A minibinder against a Pedobacter DUF4943 protein

The target was the DUF4943 domain-containing protein from Pedobacter sp. Hv1.

Target sequence: MLSILVLFTSGCKKKDTPQDPVEQYVTLLKSNTYEKYTPIPKFTKDQIGALLKHANDTQVIQNFPIPMASSFSPYPEKKVGIIILYTIEGIRLQSLSGPSTRLHVTDSATPQRTVDLAEVFSYYSNWWDKNKDKSAEDLKKISPFEGTTLFW

Starting binder sequence: NKEEIKEYLKIIEQMIEFLNKAADKVYEMRKKNPGDKDLEELEKFLMPILVILMEIYQKLKRIINQ

Co-folded model of the target and the binder:
Amino acid sequence: MLSILVLFTSGCKKKDTPQDPVEQYVTLLKSNTYEKYTPIPKFTKDQIGALLKHANDTQVIQNFPIPMASSFSPYPEKKVGIIILYTIEGIRLQSLSGPSTRLHVTDSATPQRTVDLAEVFSYYSNWWDKNKDKSAEDLKKISPFEGTTLFW
Amino acid sequence: NKEEIKEYLKIIEQMIEFLNKAADKVYEMRKKNPGDKDLEELEKFLMPILVILMEIYQKLKRIINQ
């Protein structure tokens, strides 16, 4: 019994095992080591569920993918979760460049307000629960913000 | 030929920064003209160009770091 526990603590690291690309992406974001001018990785629909596990993470980060048209250095600090939700929207739209030039959600009814991470996450979580078994082409047509005034 | 590649990296970086500024201007114009289809199309045109330039930058950077 005790010998098995010692084995687990002393040498069970896998040196060359490939890290899950979603977890690798999240690690780069949370460690503030995402390189300048690095595009968002090309994920597929099958990775949305894994991304959603991180989509309500409130950790503030400084190094994240530059959206194509956001104001450059210094960038406003962003929460990890909003970067993940931006990534998911890019997958939904099948867009190499993401959903917009912005790393935030706006409400056209109150455009001075930045929409909270928890609110954006709730729309994507609900949308995924309802639509995860649909085709990638169907997901492109079904917005998490359907019937609202929210946009990227 | 690493010195030439370093020169190309500077040029690519300048192109990315120029297009970022152009895209920021388009965004400001869209806020003032919500629903303008020409501005929407212009933003959609600029976004893939930026991604391609970023990919080129990263490929060249990897070459000189060998």
């Amino acid at each position: 019994m005790l010998s098995i526990l010692v084995l687990f603590t002393s040498g069970c690291k896998k040196k060359d095992t490939p890290q899950d690309p979603v977890e690798q992406y999240v690690t780069l974001l949370k460690s503030n080591t995402y390189e300048k001018y690095t595009p968002i990785p090309k994920f597929t629909k099958d990775q949305i569920g894994a991304l959603l596990k991180h989509a309500n993470d409130t950790q503030v980060i400084q190094n994240f993918p530059i959206p194509m048209a956001s104001s450059f250095s210094p960038y406003p600090e962003k929460k990890v979760g909003i970067i993940i939700l931006y990534t998911i929207e890019g997958i939904r739209l099948q867009s190499l460049s993401g959903p917009s030039t912005r790393l935030h959600v706006t409400d056209s009814a109150t455009p001075q307000r930045t929409v909270d991470l928890a609110e954006v996450f709730s729309y994507y979580s609900n949308w995924w629960d309802k639509n995860k078994d649909k085709s990638a082409e169907d997901l492109k047509k079904i917005s998490p913000f359907e019937g609202t005034t929210l946009f990227w | 030929n690493k010195e030439e590649i370093k020169e190309y990296l500077k040029i690519i970086e300048q192109m990315i920064e120029f297009l970022n500024k152009a895209a920021d201007k388009v965004y400001e114009m869209r806020k003032k003209n919500p629903g303008d289809k020409d501005l929407e199309e212009l933003e959609k045109f600029l976004m893939p160009i930026l991604v391609i330039l970023m990919e080129i930058y990263q490929k060249l950077k990897r070459i000189i770091n060998q």

All structures and effects described here came from computation, and none was measured in an experiment.

The first mutant, M54Y, scored below the starting design, its parent. Met54, on binder helix 2, had rested against the target's Tyr37, Thr38 and Pro39. The mutant could not be placed reliably, so its contacts were unknown, but a rigid ring may have been too bulky there.

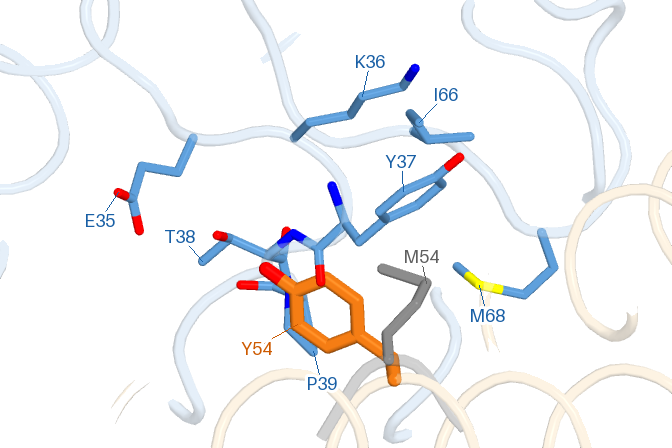
M54Y laid onto the parent's pose, with the old side chain gray, the new one orange and target residues, including Tyr37, Thr38 and Pro39, blue. These views use one predicted model apiece and draw its polar contacts as dashes; the text follows the consensus of the predictions, so the two can differ.

Y57Q, also on helix 2, was predicted to bind far worse. The binder's Tyr57 had lain against the target's Tyr37. This mutant also lacked a dependable model, so loss of the aromatic pairing was only a plausible explanation.

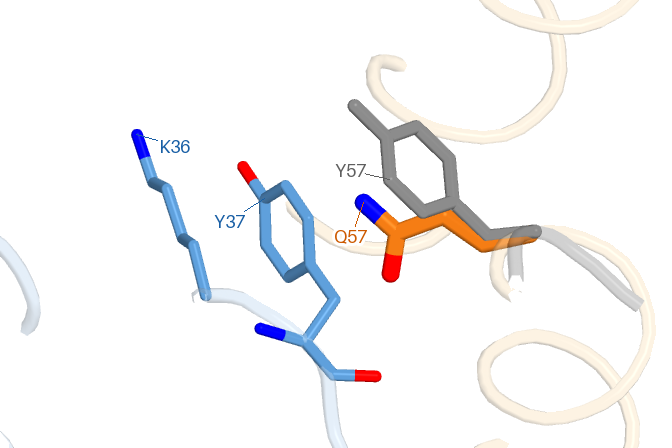
Y57Q laid onto the parent's pose, beside target Lys36 and Tyr37.

With N20D, computed binding went up, and this mutant became the parent. On helix 1, Asn20 had only grazed target Pro67, Met68, Ala69 and Phe72, whereas aspartate settled against Ala69. Elsewhere, binder Lys31 reached target Pro111, and binder Gln58 lost its hydrogen bond to target Thr38. These small shifts did not clearly explain the gain.

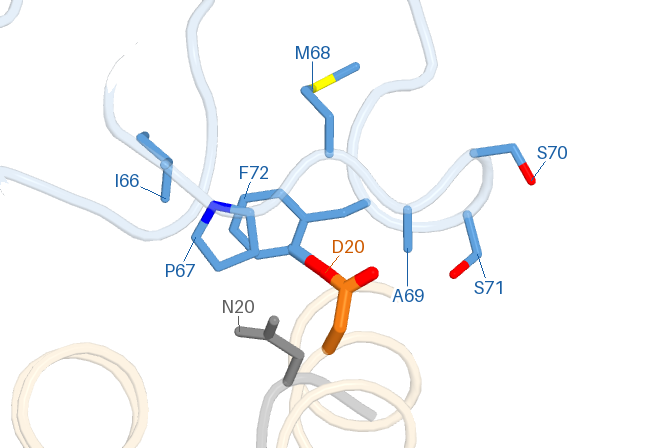
N20D beside the target segment from Ile66 to Phe72.

E13Q+R30Y scored far below the parent. On helix 1, glutamine at 13 still met target Tyr37 but lacked glutamate's salt bridge to target Lys36. Binder Arg30 had leaned on target Phe151, near the like charge of target Arg102, while tyrosine found no lasting partner. Binder Tyr27 also lost a hydrogen bond to target Thr106. The losses apparently outweighed any relief of repulsion, though neither substitution could be blamed alone.

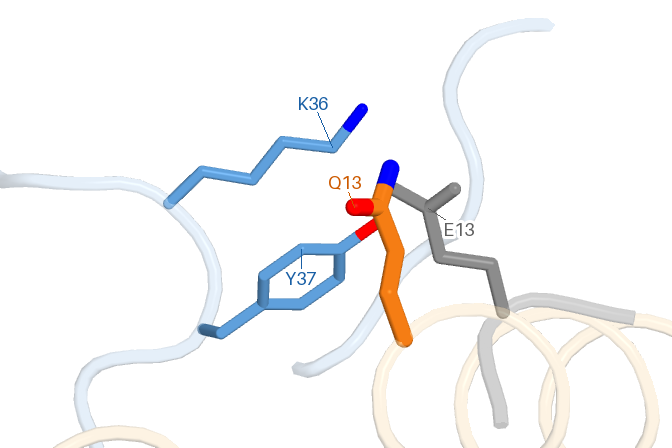
E13Q with target Lys36 and Tyr37.

M54Q made predicted binding much weaker. In this parent the methionine touched target Tyr37 and Pro67; glutamine touched Tyr37 and Ile66, and the salt bridge from binder Glu13 to target Lys36 disappeared. Together with M54Y, this suggested that the site preferred a flexible, nonpolar side chain.

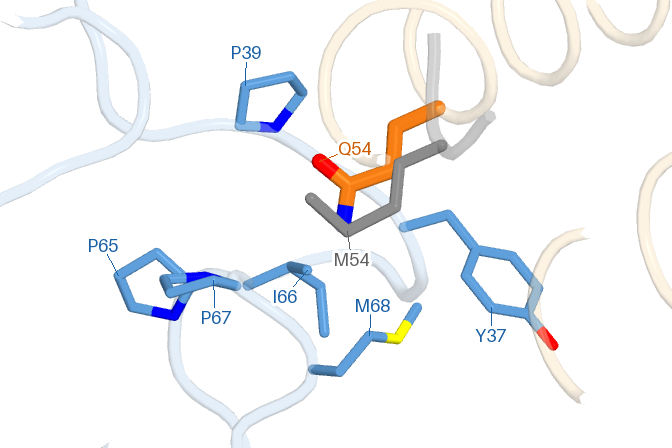
M54Q among target Tyr37, Pro39, Ile66 and Pro67.

For M47A, computed binding went down sharply. Met47 on helix 2 had covered target Ser97, Ser100 and Thr101, which alanine's methyl group hardly reached. The shortening probably left a gap, and new contacts from binder Arg30 and Pro48 did not compensate.

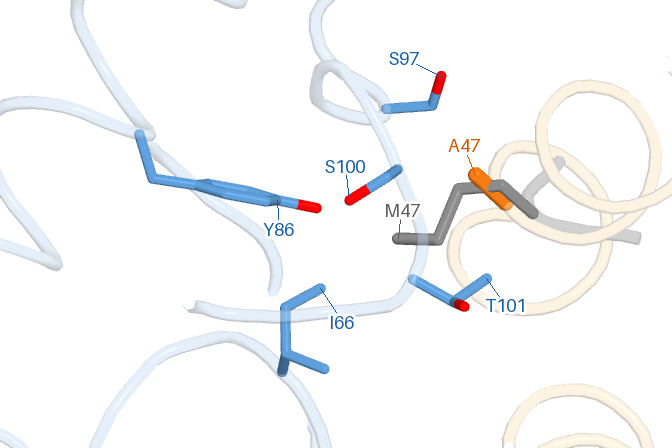
M47A facing target Ser97, Ser100 and Thr101.

D24F scored about level with the parent and was not kept. Asp24 on helix 1 had only brushed target Ser71 and Phe72, and phenylalanine only brushed target Ser73. The ring seemingly found little surface to bury.

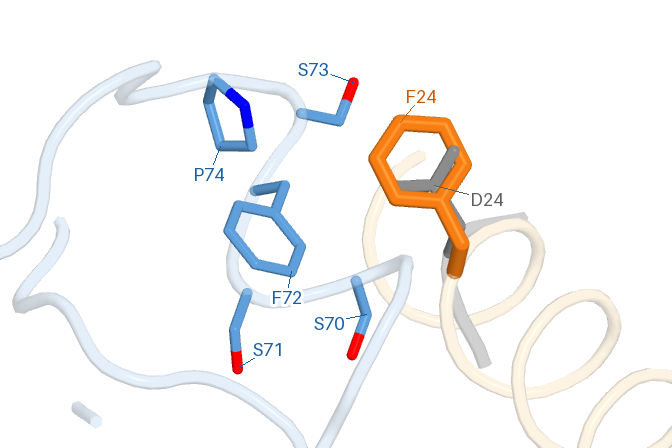
D24F near target Ser71, Phe72 and Ser73.

L50R was expected to hurt binding badly. Leu50 on helix 2 had made marginal contact with target Thr101. Arginine hydrogen-bonded to the backbone of target Met68 and Ala69, but the binder shifted. Although it gained some contacts, its Glu13, Ile16 and Ala23 lost theirs with target Lys36, Tyr37 and Thr101, respectively. Accommodating a long, charged side chain probably cost more than the new bonds returned.

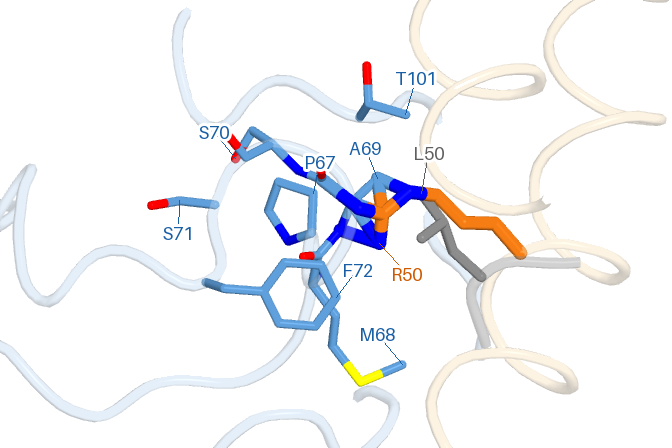
L50R with target Met68, Ala69 and Thr101.

K21F was predicted to bind better and was carried forward. Lys21 on helix 1 had no stable partner, whereas phenylalanine lay against target Phe72, a pairing that can bury nonpolar surface on both rings. The surroundings of target Arg102 changed too: it formed salt bridges with binder Asp20 and Asp24 in place of Glu43, and no longer sat close to binder Arg30. Both effects may have contributed.

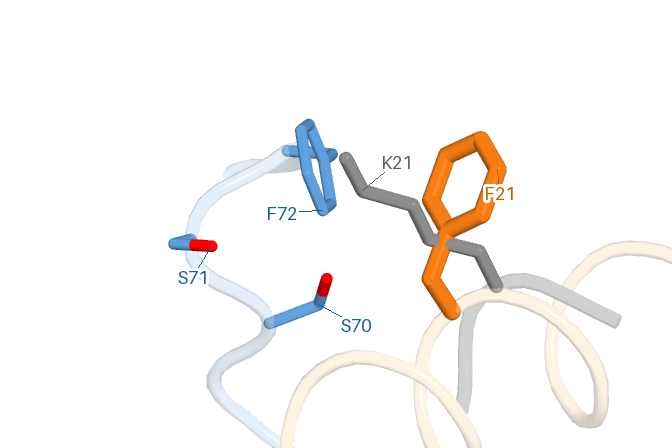
K21F beside target Ser70, Ser71 and Phe72.

A23G+E43D scored above the parent and replaced it. Ala23 on helix 1 had pressed against target Thr101, and glycine instead made a backbone hydrogen bond to it. On helix 2, aspartate at 43 kept glutamate's bonds to that threonine and added one to target Ser100. Binder Asp20 also gained a backbone hydrogen bond to target Arg102. The smaller residues perhaps let this target loop approach more closely, but their separate effects were unknown.

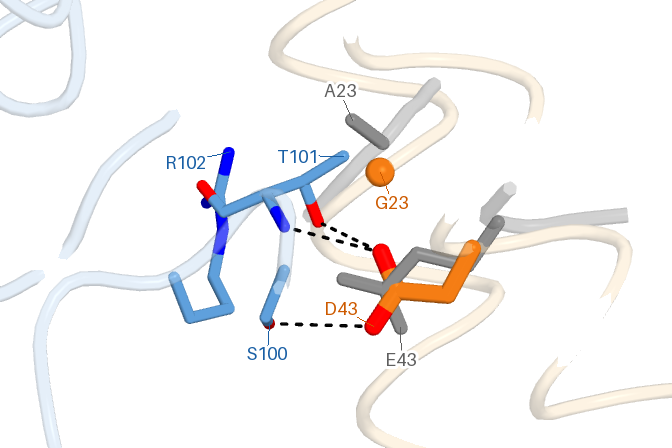
A23G+E43D around target Ser100, Thr101 and Arg102.

F21Y left computed binding essentially unchanged, so phenylalanine stayed. Either ring met target Phe72, and the added hydroxyl found no evident partner.

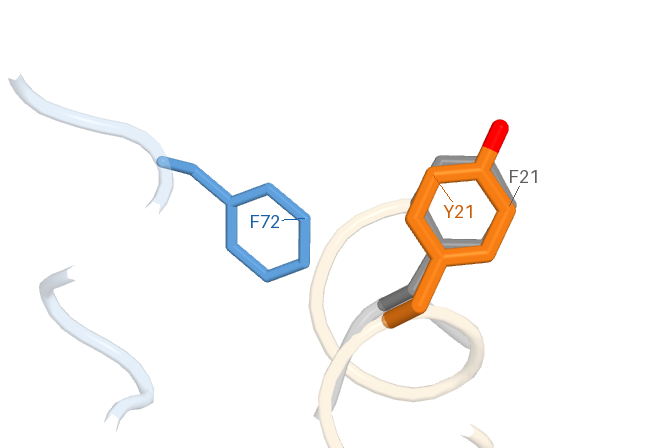
F21Y with target Phe72.

With E13I+D20V, predicted binding was far weaker. Isoleucine at 13 touched target Tyr37, as glutamate had. Valine at 20 met target Pro67 but gave up aspartate's salt bridge and backbone hydrogen bond to target Arg102. Binder Gly23 switched its bond from target Thr101 to Arg102, and binder Asp43 lost its bonds to Thr101. Disruption of this polar network seemed the likeliest cause, although neither substitution was tested alone.

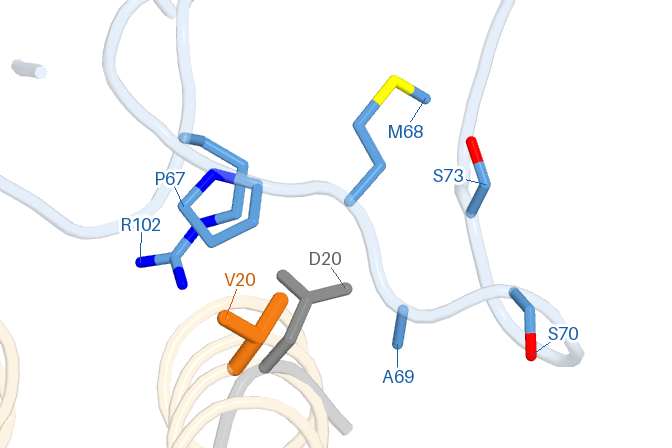
D20V near target Pro67, Met68 and Arg102.

E17K+P34A scored about the same as the parent and was set aside. Glu17 on helix 1 had hydrogen-bonded to target Ser71, while lysine merely skimmed target Tyr37. At binder loop position 34, proline and alanine both touched target Ser108. Neither original side chain appeared essential, unless opposing effects cancelled.

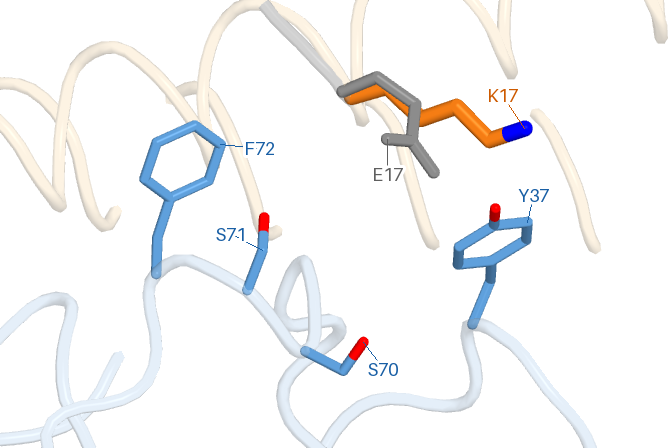
E17K with target Tyr37, Ser71 and Phe72.

I16D sent computed binding steeply down. Ile16 on helix 1 had nestled against target Tyr37 and Pro67. Aspartate hydrogen-bonded to the tyrosine but lost the proline, and links from binder Gly23 to target Thr101 and from binder Lys61 to target Glu35 also broke. One hydrogen bond probably could not repay the cost of putting a charge in a largely nonpolar contact.

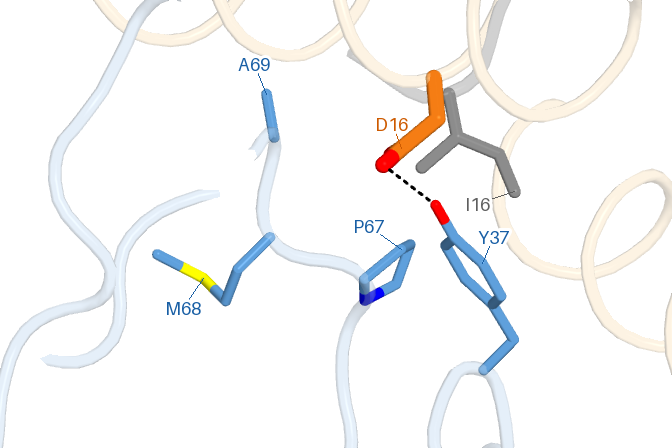
I16D beside target Tyr37 and Pro67.

I16V+F21M was predicted to bind about as well as the parent, which was retained. Valine preserved the contacts with target Tyr37 and Pro67, and methionine preserved the one with target Phe72. Nonpolar character seemed to matter more than exact shape at these positions.

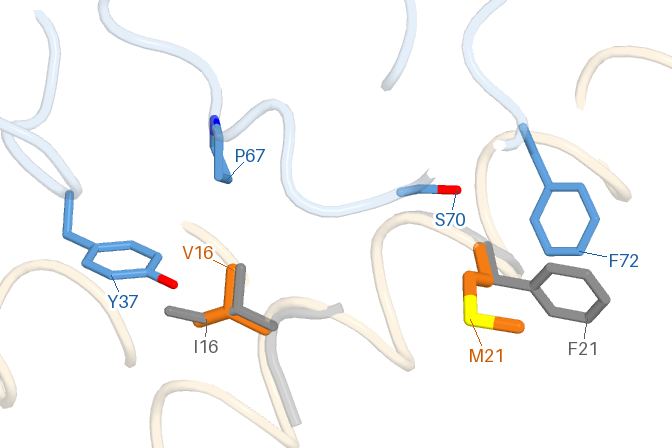
I16V+F21M with target Tyr37, Pro67 and Phe72.

E17S was expected neither to help nor to hurt, and was not adopted. Serine lost glutamate's hydrogen bond to target Ser71 and made no persistent contact of its own, again suggesting that the bond was worth little.

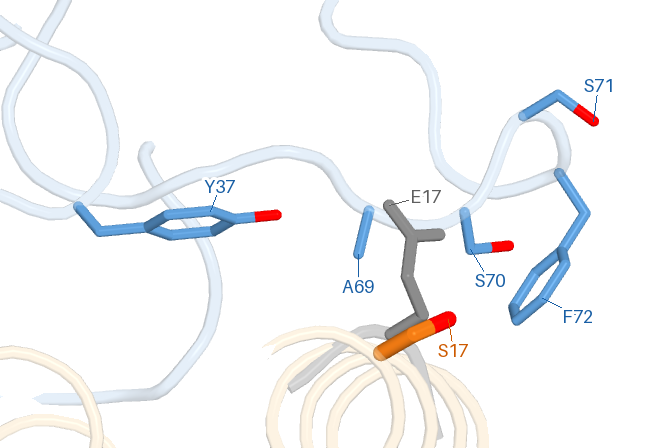
E17S near target Tyr37, Ser70 and Ser71.

M47A+L50I gave stronger predicted binding and was kept. Alanine at 47 retained contact with target Ser100 and Thr101 but gave up methionine's reach to Ile66 and Ser97. Isoleucine at 50 took up target Ile66, where leucine had only grazed Thr101, and binder Pro48 and Val51 now met target Leu96. Since M47A alone had scored far below an earlier parent, the branched isoleucine may have replaced the missing bulk. However, the parent had meanwhile acquired K21F, A23G and E43D, so the reversal could not be assigned to L50I alone.

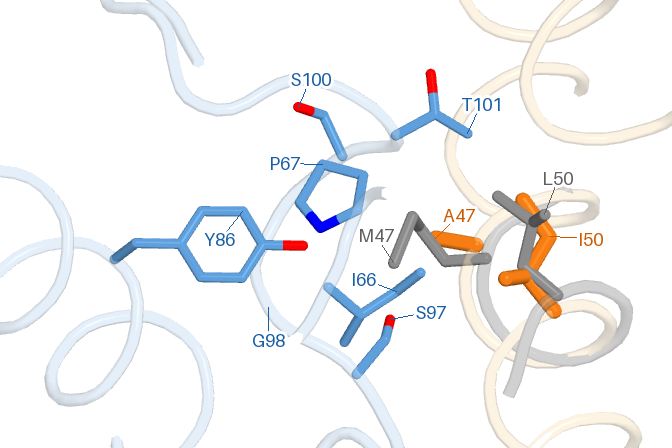
M47A+L50I among target Ile66, Ser97, Ser100 and Thr101.

This last mutant was the best overall. It carried N20D+K21F+A23G+E43D+M47A+L50I and scored far above the starting design.

Final binder sequence: NKEEIKEYLKIIEQMIEFLDFAGDKVYEMRKKNPGDKDLEELDKFLAPIIVILMEIYQKLKRIINQ

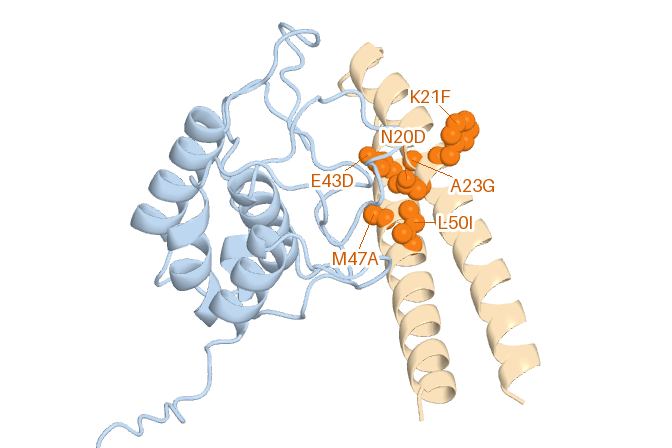
The final complex, with the target pale blue, the binder pale orange and side chains that differ from the start as orange spheres.

Overall, the predictions favored two binder helices spread across the target's loops. Around target Tyr37, they favored a nonpolar side chain at binder position 16, methionine at 54 and tyrosine at 57, flanked by salt bridges from binder Glu55 and Lys61 to target Lys42 and Glu35. Target Phe72 was suited by an aromatic residue or methionine at binder position 21. The target loop from Ser100 to Arg102 was matched by small or acidic binder residues: Asp20, and Gly23 together with Asp43. Nearby, binder Tyr27 and Arg30 engaged target Phe151 and Trp152, while on helix 2 Ile50 met target Ile66 and Val51 met target Leu96.

The predictions disfavored a charge at binder position 16 or 50, glutamine at 54 or 57, tyrosine at 54, and the pairs E13Q+R30Y and E13I+D20V. Alanine at 47 was favored only alongside Ile50 in the later parent. Binder positions 17 and 34 tolerated the substitutions tried, as did 24, though it was tested before its salt bridge to target Arg102 had formed.